# Fitting a Minibinder to a Transglutaminase-like Domain

A site made largely of loops, with exposed aromatic and aliphatic side chains among polar groups, poses a double problem: a binder must cover the greasy surfaces while compensating the polar atoms it strips of water. Here such a site belonged to a transglutaminase-like domain-containing protein from Eubacteriales, and the binder had 90 residues. All structures and effects were computed, not measured by experiment.

Target sequence: MQVRRVVQSFKTNYIKKGMSNYEKAFIAFNYLNQNCKYATRGWQYNGANTAWGALVYGEAQCSGYARGMKALCDAIGVPCYYVHANKKALNPSHQWNQVKVDGKWYIVDAQSGYFLAGSKTWRNEIGMSWDTKGLPKCSGSNHKRGGFYGI

Starting binder sequence: SPLRPIFKLRNLPDEGDNPSGKGYAEEFASLGLDEDSSEEEAVERIAEAISSEPNAALVRQFLRLKRINPDWSDEEIVKAVVKIVRRAMQ

Folding the sequences together gives this model.
């Protein structure tokens, strides 16, 4: 099964005319968070870092979640960037997204279940660091209707 | 898996946009820790608190970091909690 077919089925089944970017971003985020499982270490397969791993196989590492989220957002018209931590982060290997919702950019991490975090939270509470050159500025504050789902 | 409940928004944590260092500082102090405590002391006390008080701010922080860093051991997560708490106290 190909990524393109899954993405089109996702769009057809869940996305309706008139939805806001908030609603569309949440649907994509929640779809990945609920339908994909983290690929644990010691498990050898080549797709864990790809959109295919996240969307087709249903198991991925952080890079696969972030690429899957980007693929869904591109298909449904939600502005989205793929973001990689830099060496200053507590986890320099971590990867996530930022999306534009309600006119501002926020962090989304479908793997962990963090929706629409501000940059201050991502830096100060999560310990992340990343190069922002070439990226739109994220809101410093969390979105009012975002949060950590399942905690 | 029930699709309808999956698409409902869940309640946000009771804490605001960005918890101030005050919440972490109070929890840190209640464990007998300060900025001069060694990393080893802080790790031991925080690990004990996490195992005994599941709704504390430190427990929530541990769970957040475990979800973001699933390949890390619990000890690595607690060390990260200590670093974050110390930064928040500055």
């Amino acid at each position: 099964m190909q990524v393109r077919r899954v993405v089109q089925s996702f769009k057809t089944n869940y996305i309706k005319k008139g939805m806001s970017n908030y609603e569309k971003a949440f649907i994509a985020f929640n779809y990945l968070n609920q339908n994909c499982k983290y690929a644990t270490r010691g498990w050898q397969y080549n797709g864990a870092n790809t959109a295919w791993g996240a969307l087709v196989y249903g198991e991925a590492q952080c890079s696969g979640y972030a690429r899957g989220m980007k693929a869904l957002c591109d298909a449904i018209g939600v502005p989205c960037y793929y973001v990689h931590a830099n060496k200053k982060a507590l986890n320099p290997s971590h990867q996530w997204n930022q999306v534009k919702v309600d006119g501002k950019w926020y962090i989304v991490d479908a793997q962990s279940g963090y929706f629409l975090a501000g940059s201050k939270t991502w830096r100060n509470e999560i310990g992340m660091s990343w190069d922002t050159k070439g990226l739109p500025k994220c809101s410093g504050s969390n979105h009012k209707r975002g949060g950590f789902y399942g905690i | 898996s029930p699709l309808r409940p999956i698409f409902k928004l869940r309640n946000l944590p009771d804490e605001g946009d960005n918890p101030s260092g005050k919440g972490y500082a109070e929890e840190f102090a209640s464990l007998g820790l300060d900025e001069d405590s060694s990393e080893e002391e802080a790790v031991e006390r925080i690990a004990e608190a996490i195992s005994s008080e599941p709704n504390a701010a430190l427990v929530r922080q541990f769970l957040r970091l475990k979800r973001i860093n699933p390949d890390w051991s619990d000890e690595e997560i607690v060390k990260a909690v200590v670093k974050i708490v110390r930064r928040a106290m500055q």

The binder made most of its contacts through helix 4 and the following loop. Each variant was built on and compared with the best design so far, called the reference. All mutations were in the binder.

## 1. R10->Q and R64->Y

R10, in helix 1, grazed target Y149 and G150. R64, in helix 4, formed a salt bridge with target E125 and lay against I126 and F148. Predicted binding under these mutations was impaired. Q10 brushed target I151, while Y64 kept the nonpolar contacts without the salt bridge. Lost charge pairing may have contributed, although the binder also shifted.

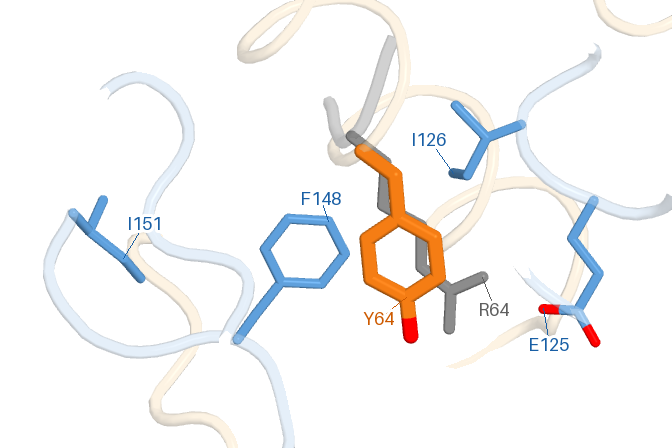
R64->Y near target E125, I126, F148 and I151, with the old side chain gray, the new one orange and the target blue. In every panel, a dashed line is a polar contact in that particular model; the text goes by what most predictions agree on, which may be fewer bonds.

## 2. L3->F and D17->E

These loop residues only skimmed target Y14 and E125, respectively. The mutations seemed to leave predicted affinity about where it was. Neither replacement made a persistent contact, suggesting that both positions were peripheral.

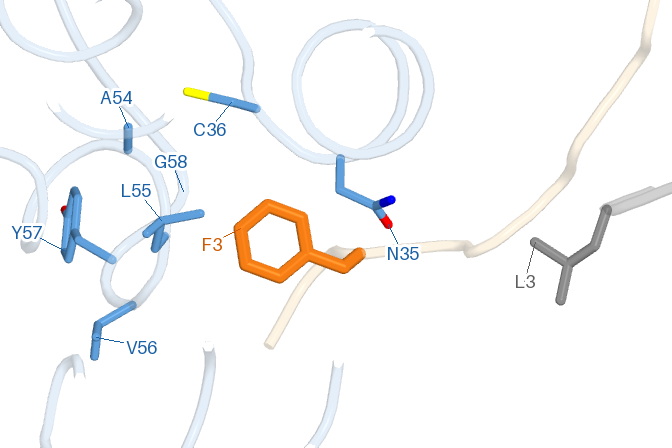
L3->F near target N35, C36 and A54–G58, with the old binder superimposed on the new pose.

## 3. L65->W and N69->T

L65, in helix 4, rested on target I126, and loop residue N69 hydrogen-bonded to target N91. The modelled variant held on about as tightly as the reference. W65 added contact with target L90 and a hydrogen bond to the I126 backbone, while T69 touched N91 without a hydrogen bond. The binder shifted and lost the R64 salt bridge, so gains and losses may have cancelled.

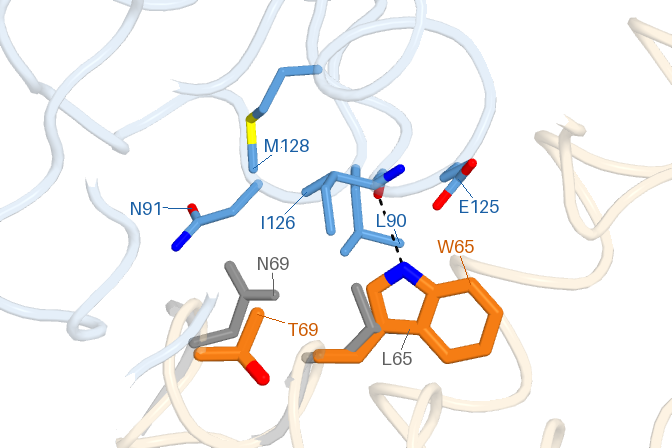
L65->W and N69->T near target L90, N91, E125, I126 and M128.

## 4. R60->M and R67->E

In helix 4, R60 grazed target I151. R67 lay against target S112, F148 and I151 and hydrogen-bonded to the backbone of S112, Y149 and G150. The prediction was reduced binding. M60 reached target F148, but E67 kept only the S112 contact and its main-chain hydrogen bond to target Q111. A short, anionic side chain probably suited this pocket of carbonyls and nonpolar groups poorly.

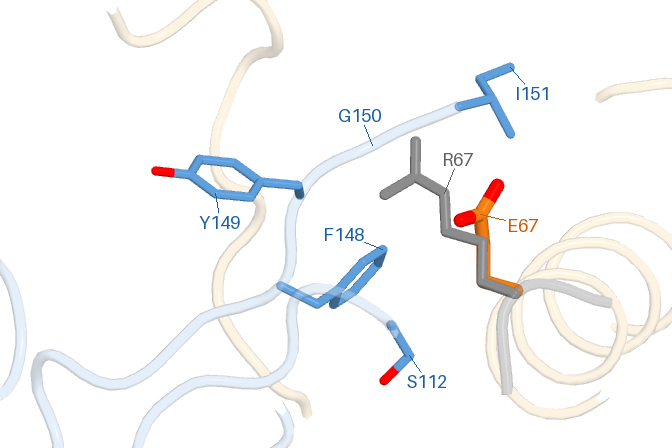
R67->E near target S112 and F148–I151.

## 5. K8->G and D17->G

K8, in helix 1, brushed target F26, and loop residue D17 brushed target E125. With both glycines engineered in, the binder was predicted to be an essentially unchanged partner. Neither glycine engaged the target steadily, so the deleted side chains had apparently offered little.

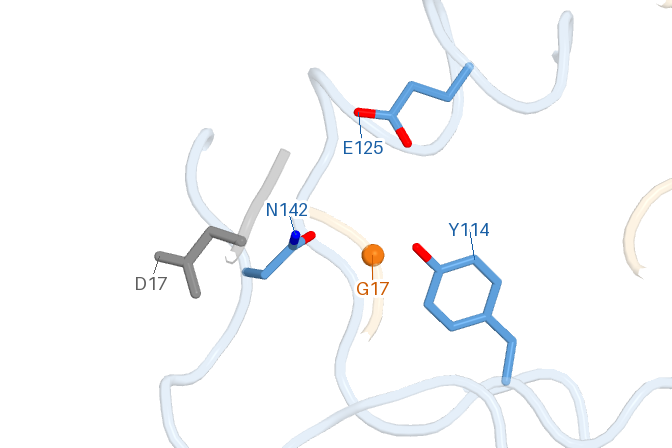
D17->G near target Y114, E125 and N142, with the old binder overlaid on the new pose.

## 6. L9->A and L12->Q

L9, in helix 1, lay against target F26 and Y149, and loop residue L12 against target R145. The computed association was on par with the reference. A9 lost its contacts and Q12 merely skimmed target Y149. These outlying hydrophobic contacts therefore appeared dispensable.

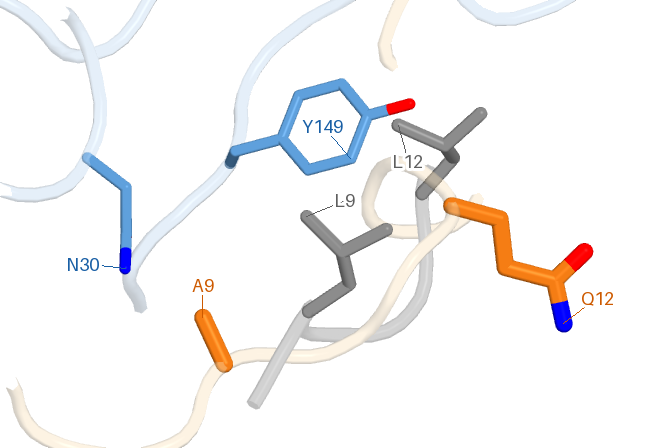
L9->A and L12->Q near target N30 and Y149, with the old binder superimposed on the new pose.

## 7. A25->I and R67->K

A25, in helix 2, had no persistent target contact, whereas R67 occupied the pocket beside target F148. Predicted binding was improved, and this variant became the reference. I25 stayed off the interface. In a shifted pose, K67 gave up arginine's side-chain hydrogen bonds but still lay against target S112, F148 and I151. A long, cationic side chain apparently sufficed, although neither mutation could be credited alone.

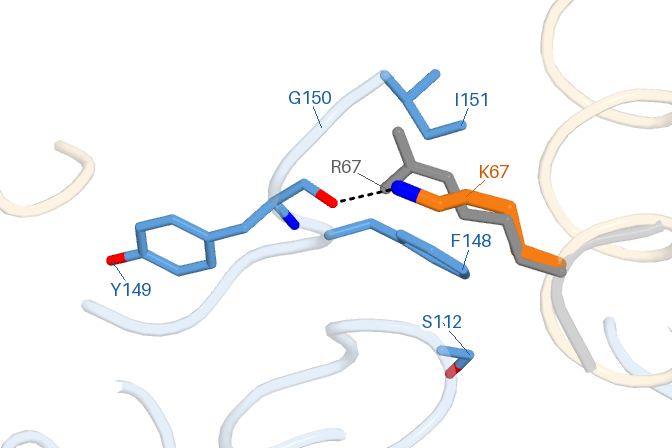
R67->K near target S112 and F148–I151.

## 8. E15->P and M89->L

Loop residue E15 touched target K144 and shared a backbone hydrogen bond with it. M89, in helix 5, made no steady contact. The pair seemed to leave predicted affinity higher, and both were carried forward. P15 settled against target R145, G146 and Y149, while L89 remained off the interface. Proline may have stiffened the loop, but its effect was not isolated.

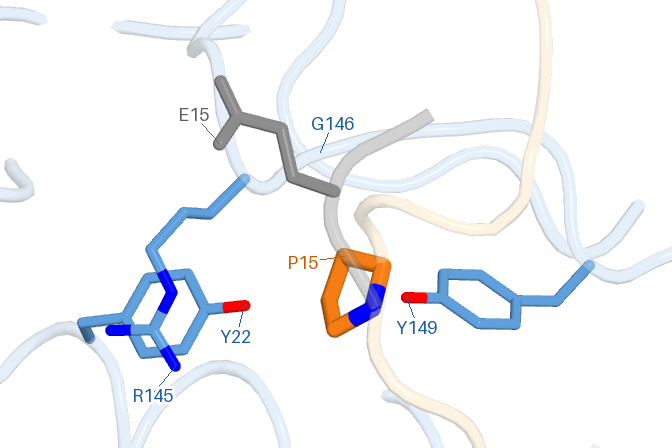
E15->P near target Y22, R145, G146 and Y149, with the old binder overlaid on the new pose.

## 9. P2->I and I68->V

Loop residue P2 grazed target V56. I68, ending helix 4, nestled among target H94, S112, W122 and I126, with its backbone hydrogen-bonded to Q111. The modelled variant held on more tightly and became the reference. I2 made no lasting contact, and V68 lost only W122. The smaller side chain may have let the binder reseat, since K67 now reached target G150 and R87 reached target L90.

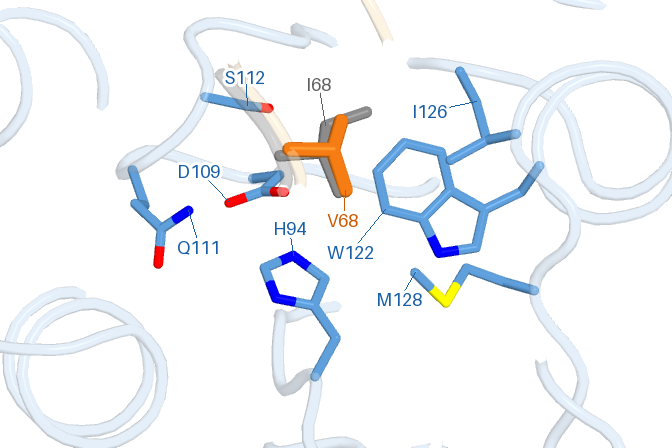
I68->V near target H94, D109, Q111, S112, W122, I126 and M128.

## 10. N18->E and W72->F

Both residues lay in loops, N18 without steady contact and W72 against target L90 and N91. The prediction was little change in binding, and the reference stood. E18 remained unengaged, and F72 touched only N91. Tryptophan's extra reach seemed unnecessary, perhaps because helix 5 also covered target L90.

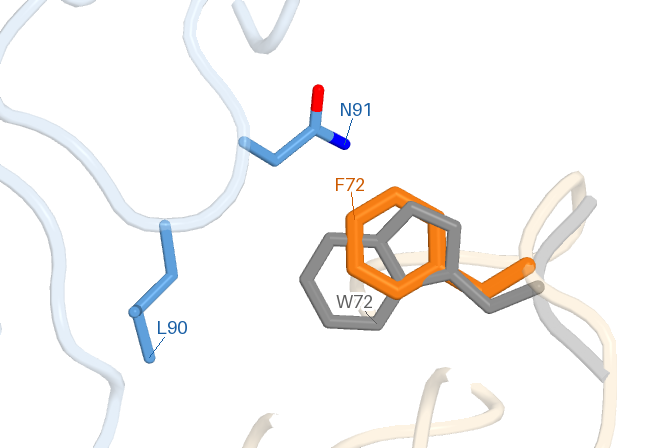
W72->F near target L90 and N91.

## 11. G16->S and G21->L

Neither G16, in a loop, nor G21, in helix 2, touched the target consistently. With these mutations, the binder was predicted to be a far looser partner. S16 stayed unengaged, L21 grazed target N124 and E125, and K67 lost target G150. These small changes hardly explained the decline. One glycine may have provided needed clearance or backbone freedom.

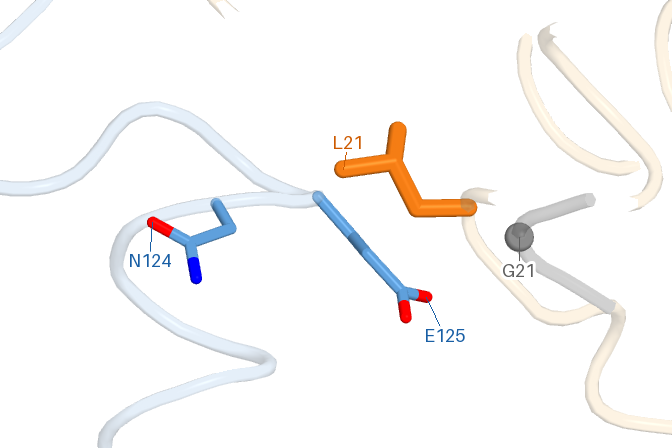
G21->L near target N124 and E125, with the old binder superimposed on the new pose.

## 12. L65->I and N69->S

L65 rested on target I126, and N69 both lay against and hydrogen-bonded to target N91. The computed association was disfavored relative to the reference. I65 still touched I126, and S69 kept only the hydrogen bond. The binder shifted, costing R64 a hydrogen bond to target Y114 that was present in the reference. Beta-branching at 65 or reduced bulk at 69 may have disturbed the fit.

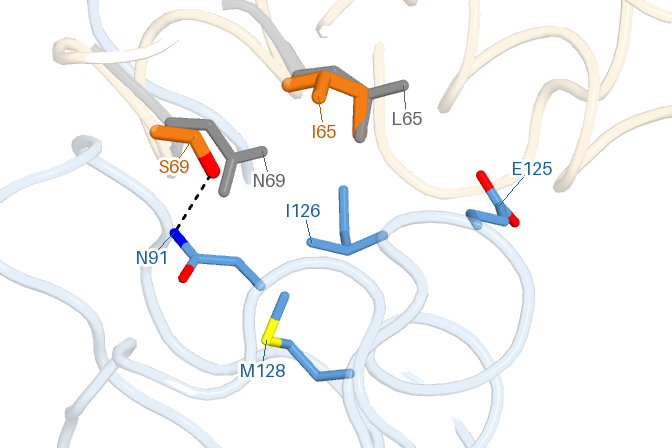
L65->I and N69->S near target N91, E125, I126 and M128.

## 13. Q61->R and L65->I

In helix 4, Q61 hydrogen-bonded to the backbone of target E125, beside the contact between L65 and target I126. Predicted binding was impaired. R61 traded that hydrogen bond for a salt bridge with E125, and I65 kept its contact. The recurrence of I65 in weaker variants cast suspicion on it, since beta-branched residues suit helices less well than leucine, but it was never tested alone.

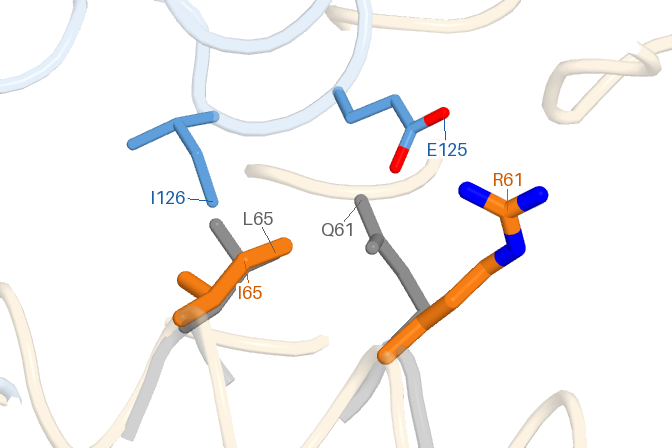
Q61->R and L65->I near target E125 and I126.

## 14. K83->Y and I84->L

Both helix 5 residues leaned on target L90. The mutations seemed to leave predicted affinity lower. Y83 and L84 still touched L90, but the binder moved, and R87 left L90 to hydrogen-bond with the backbone of target R123. Side-chain shape probably mattered here as well as hydrophobicity.

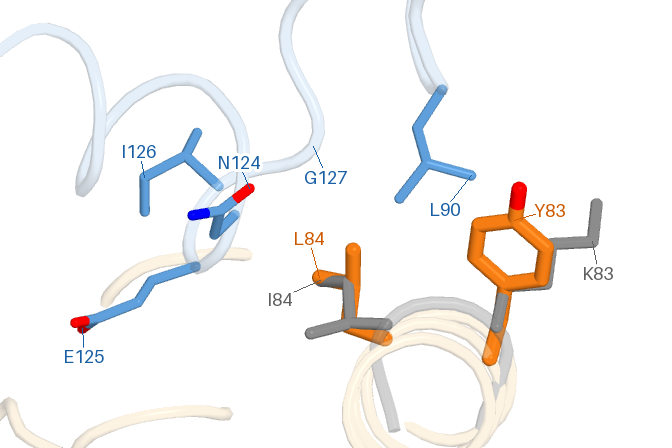
K83->Y and I84->L near target L90 and N124–G127.

## 15. R64->A and N69->G

R64 engaged target Y114, E125, I126 and F148, while N69 held target N91. The modelled variant held on far more loosely than the reference. A64 retained only F148, and G69 scarcely reached N91. As the binder shifted, K67 lost target F148 and G150, and V68 lost its hydrogen bond to target Q111. Truncating both side chains probably removed support for the whole central helix.

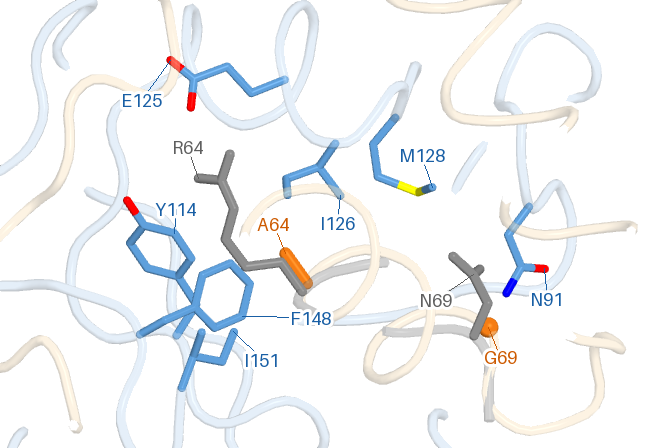
R64->A and N69->G near target N91, Y114, E125, I126, M128, F148 and I151.

## 16. R60->V and I84->K

In the reference, R60 lay against target I151, and I84 against target L90. The prediction was greatly reduced binding. V60 lost its contact. K84 still touched L90 and gained hydrogen bonds to the backbone of target N124 and E125, but the binder shifted and R64 lost target Y114 and its salt bridge to E125. The new bonds apparently failed to repay that disruption.

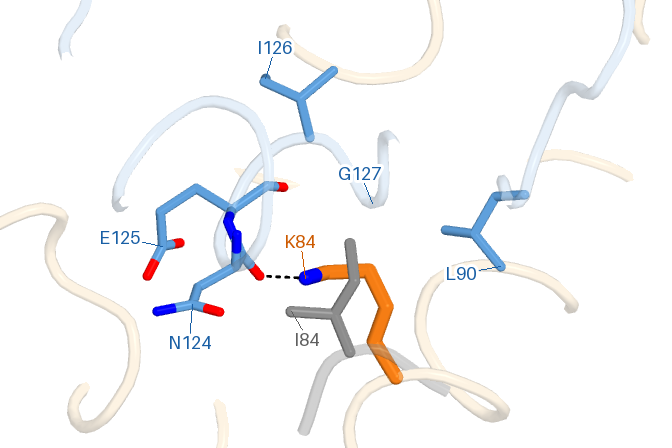
I84->K near target L90 and N124–G127.

## The resulting design

Variant 9 was the best overall, carrying P2->I, E15->P, A25->I, R67->K, I68->V and M89->L. Its predicted binding was far better than the starting design's, and its interface was modelled with confidence, although the P15 contacts did not persist.

Final binder sequence: SILRPIFKLRNLPDPGDNPSGKGYIEEFASLGLDEDSSEEEAVERIAEAISSEPNAALVRQFLRLKKVNPDWSDEEIVKAVVKIVRRALQ

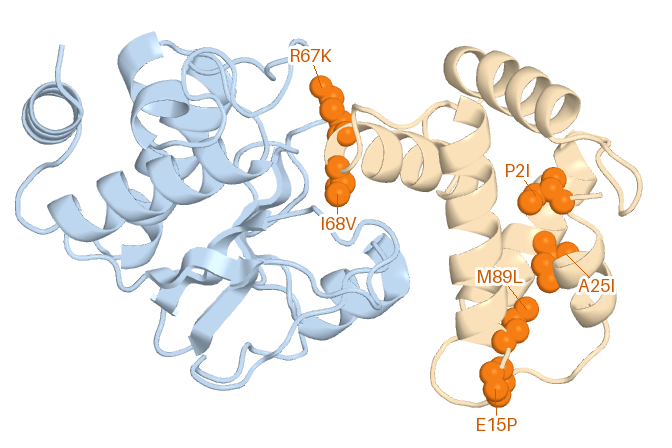
The final complex, with the target pale blue, the binder pale orange and the mutated side chains as orange spheres.

## What the target asks of a binder

The predictions favored an interface centered on helix 4. Binder position 64 suited arginine, which paired with target E125, hydrogen-bonded to Y114 and covered I126 and F148. Position 67 suited a long cation, best lysine, beside target S112 and F148. Position 68 suited compact valine near target H94 and I126, with its backbone bonded to Q111.

Around this center, the best model kept binder Q61 on the target E125 backbone, L65 on target I126, R60 and L63 on target I151, and N69 on target N91. Binder P70 and D71 met target Y38, while an aromatic residue at 72 lay against target N91. Binder K83, I84 and R87 covered target L90.

The predictions disfavored variants that replaced binder R64 or I84, placed an acid at 67 or isoleucine at 65, cut 69 down to serine or glycine, or replaced both G16 and G21. Because mutations came in pairs, each warning remained an inference. Overall, preserving the seating of helix 4 appeared to matter more than adding polar bonds at its edge.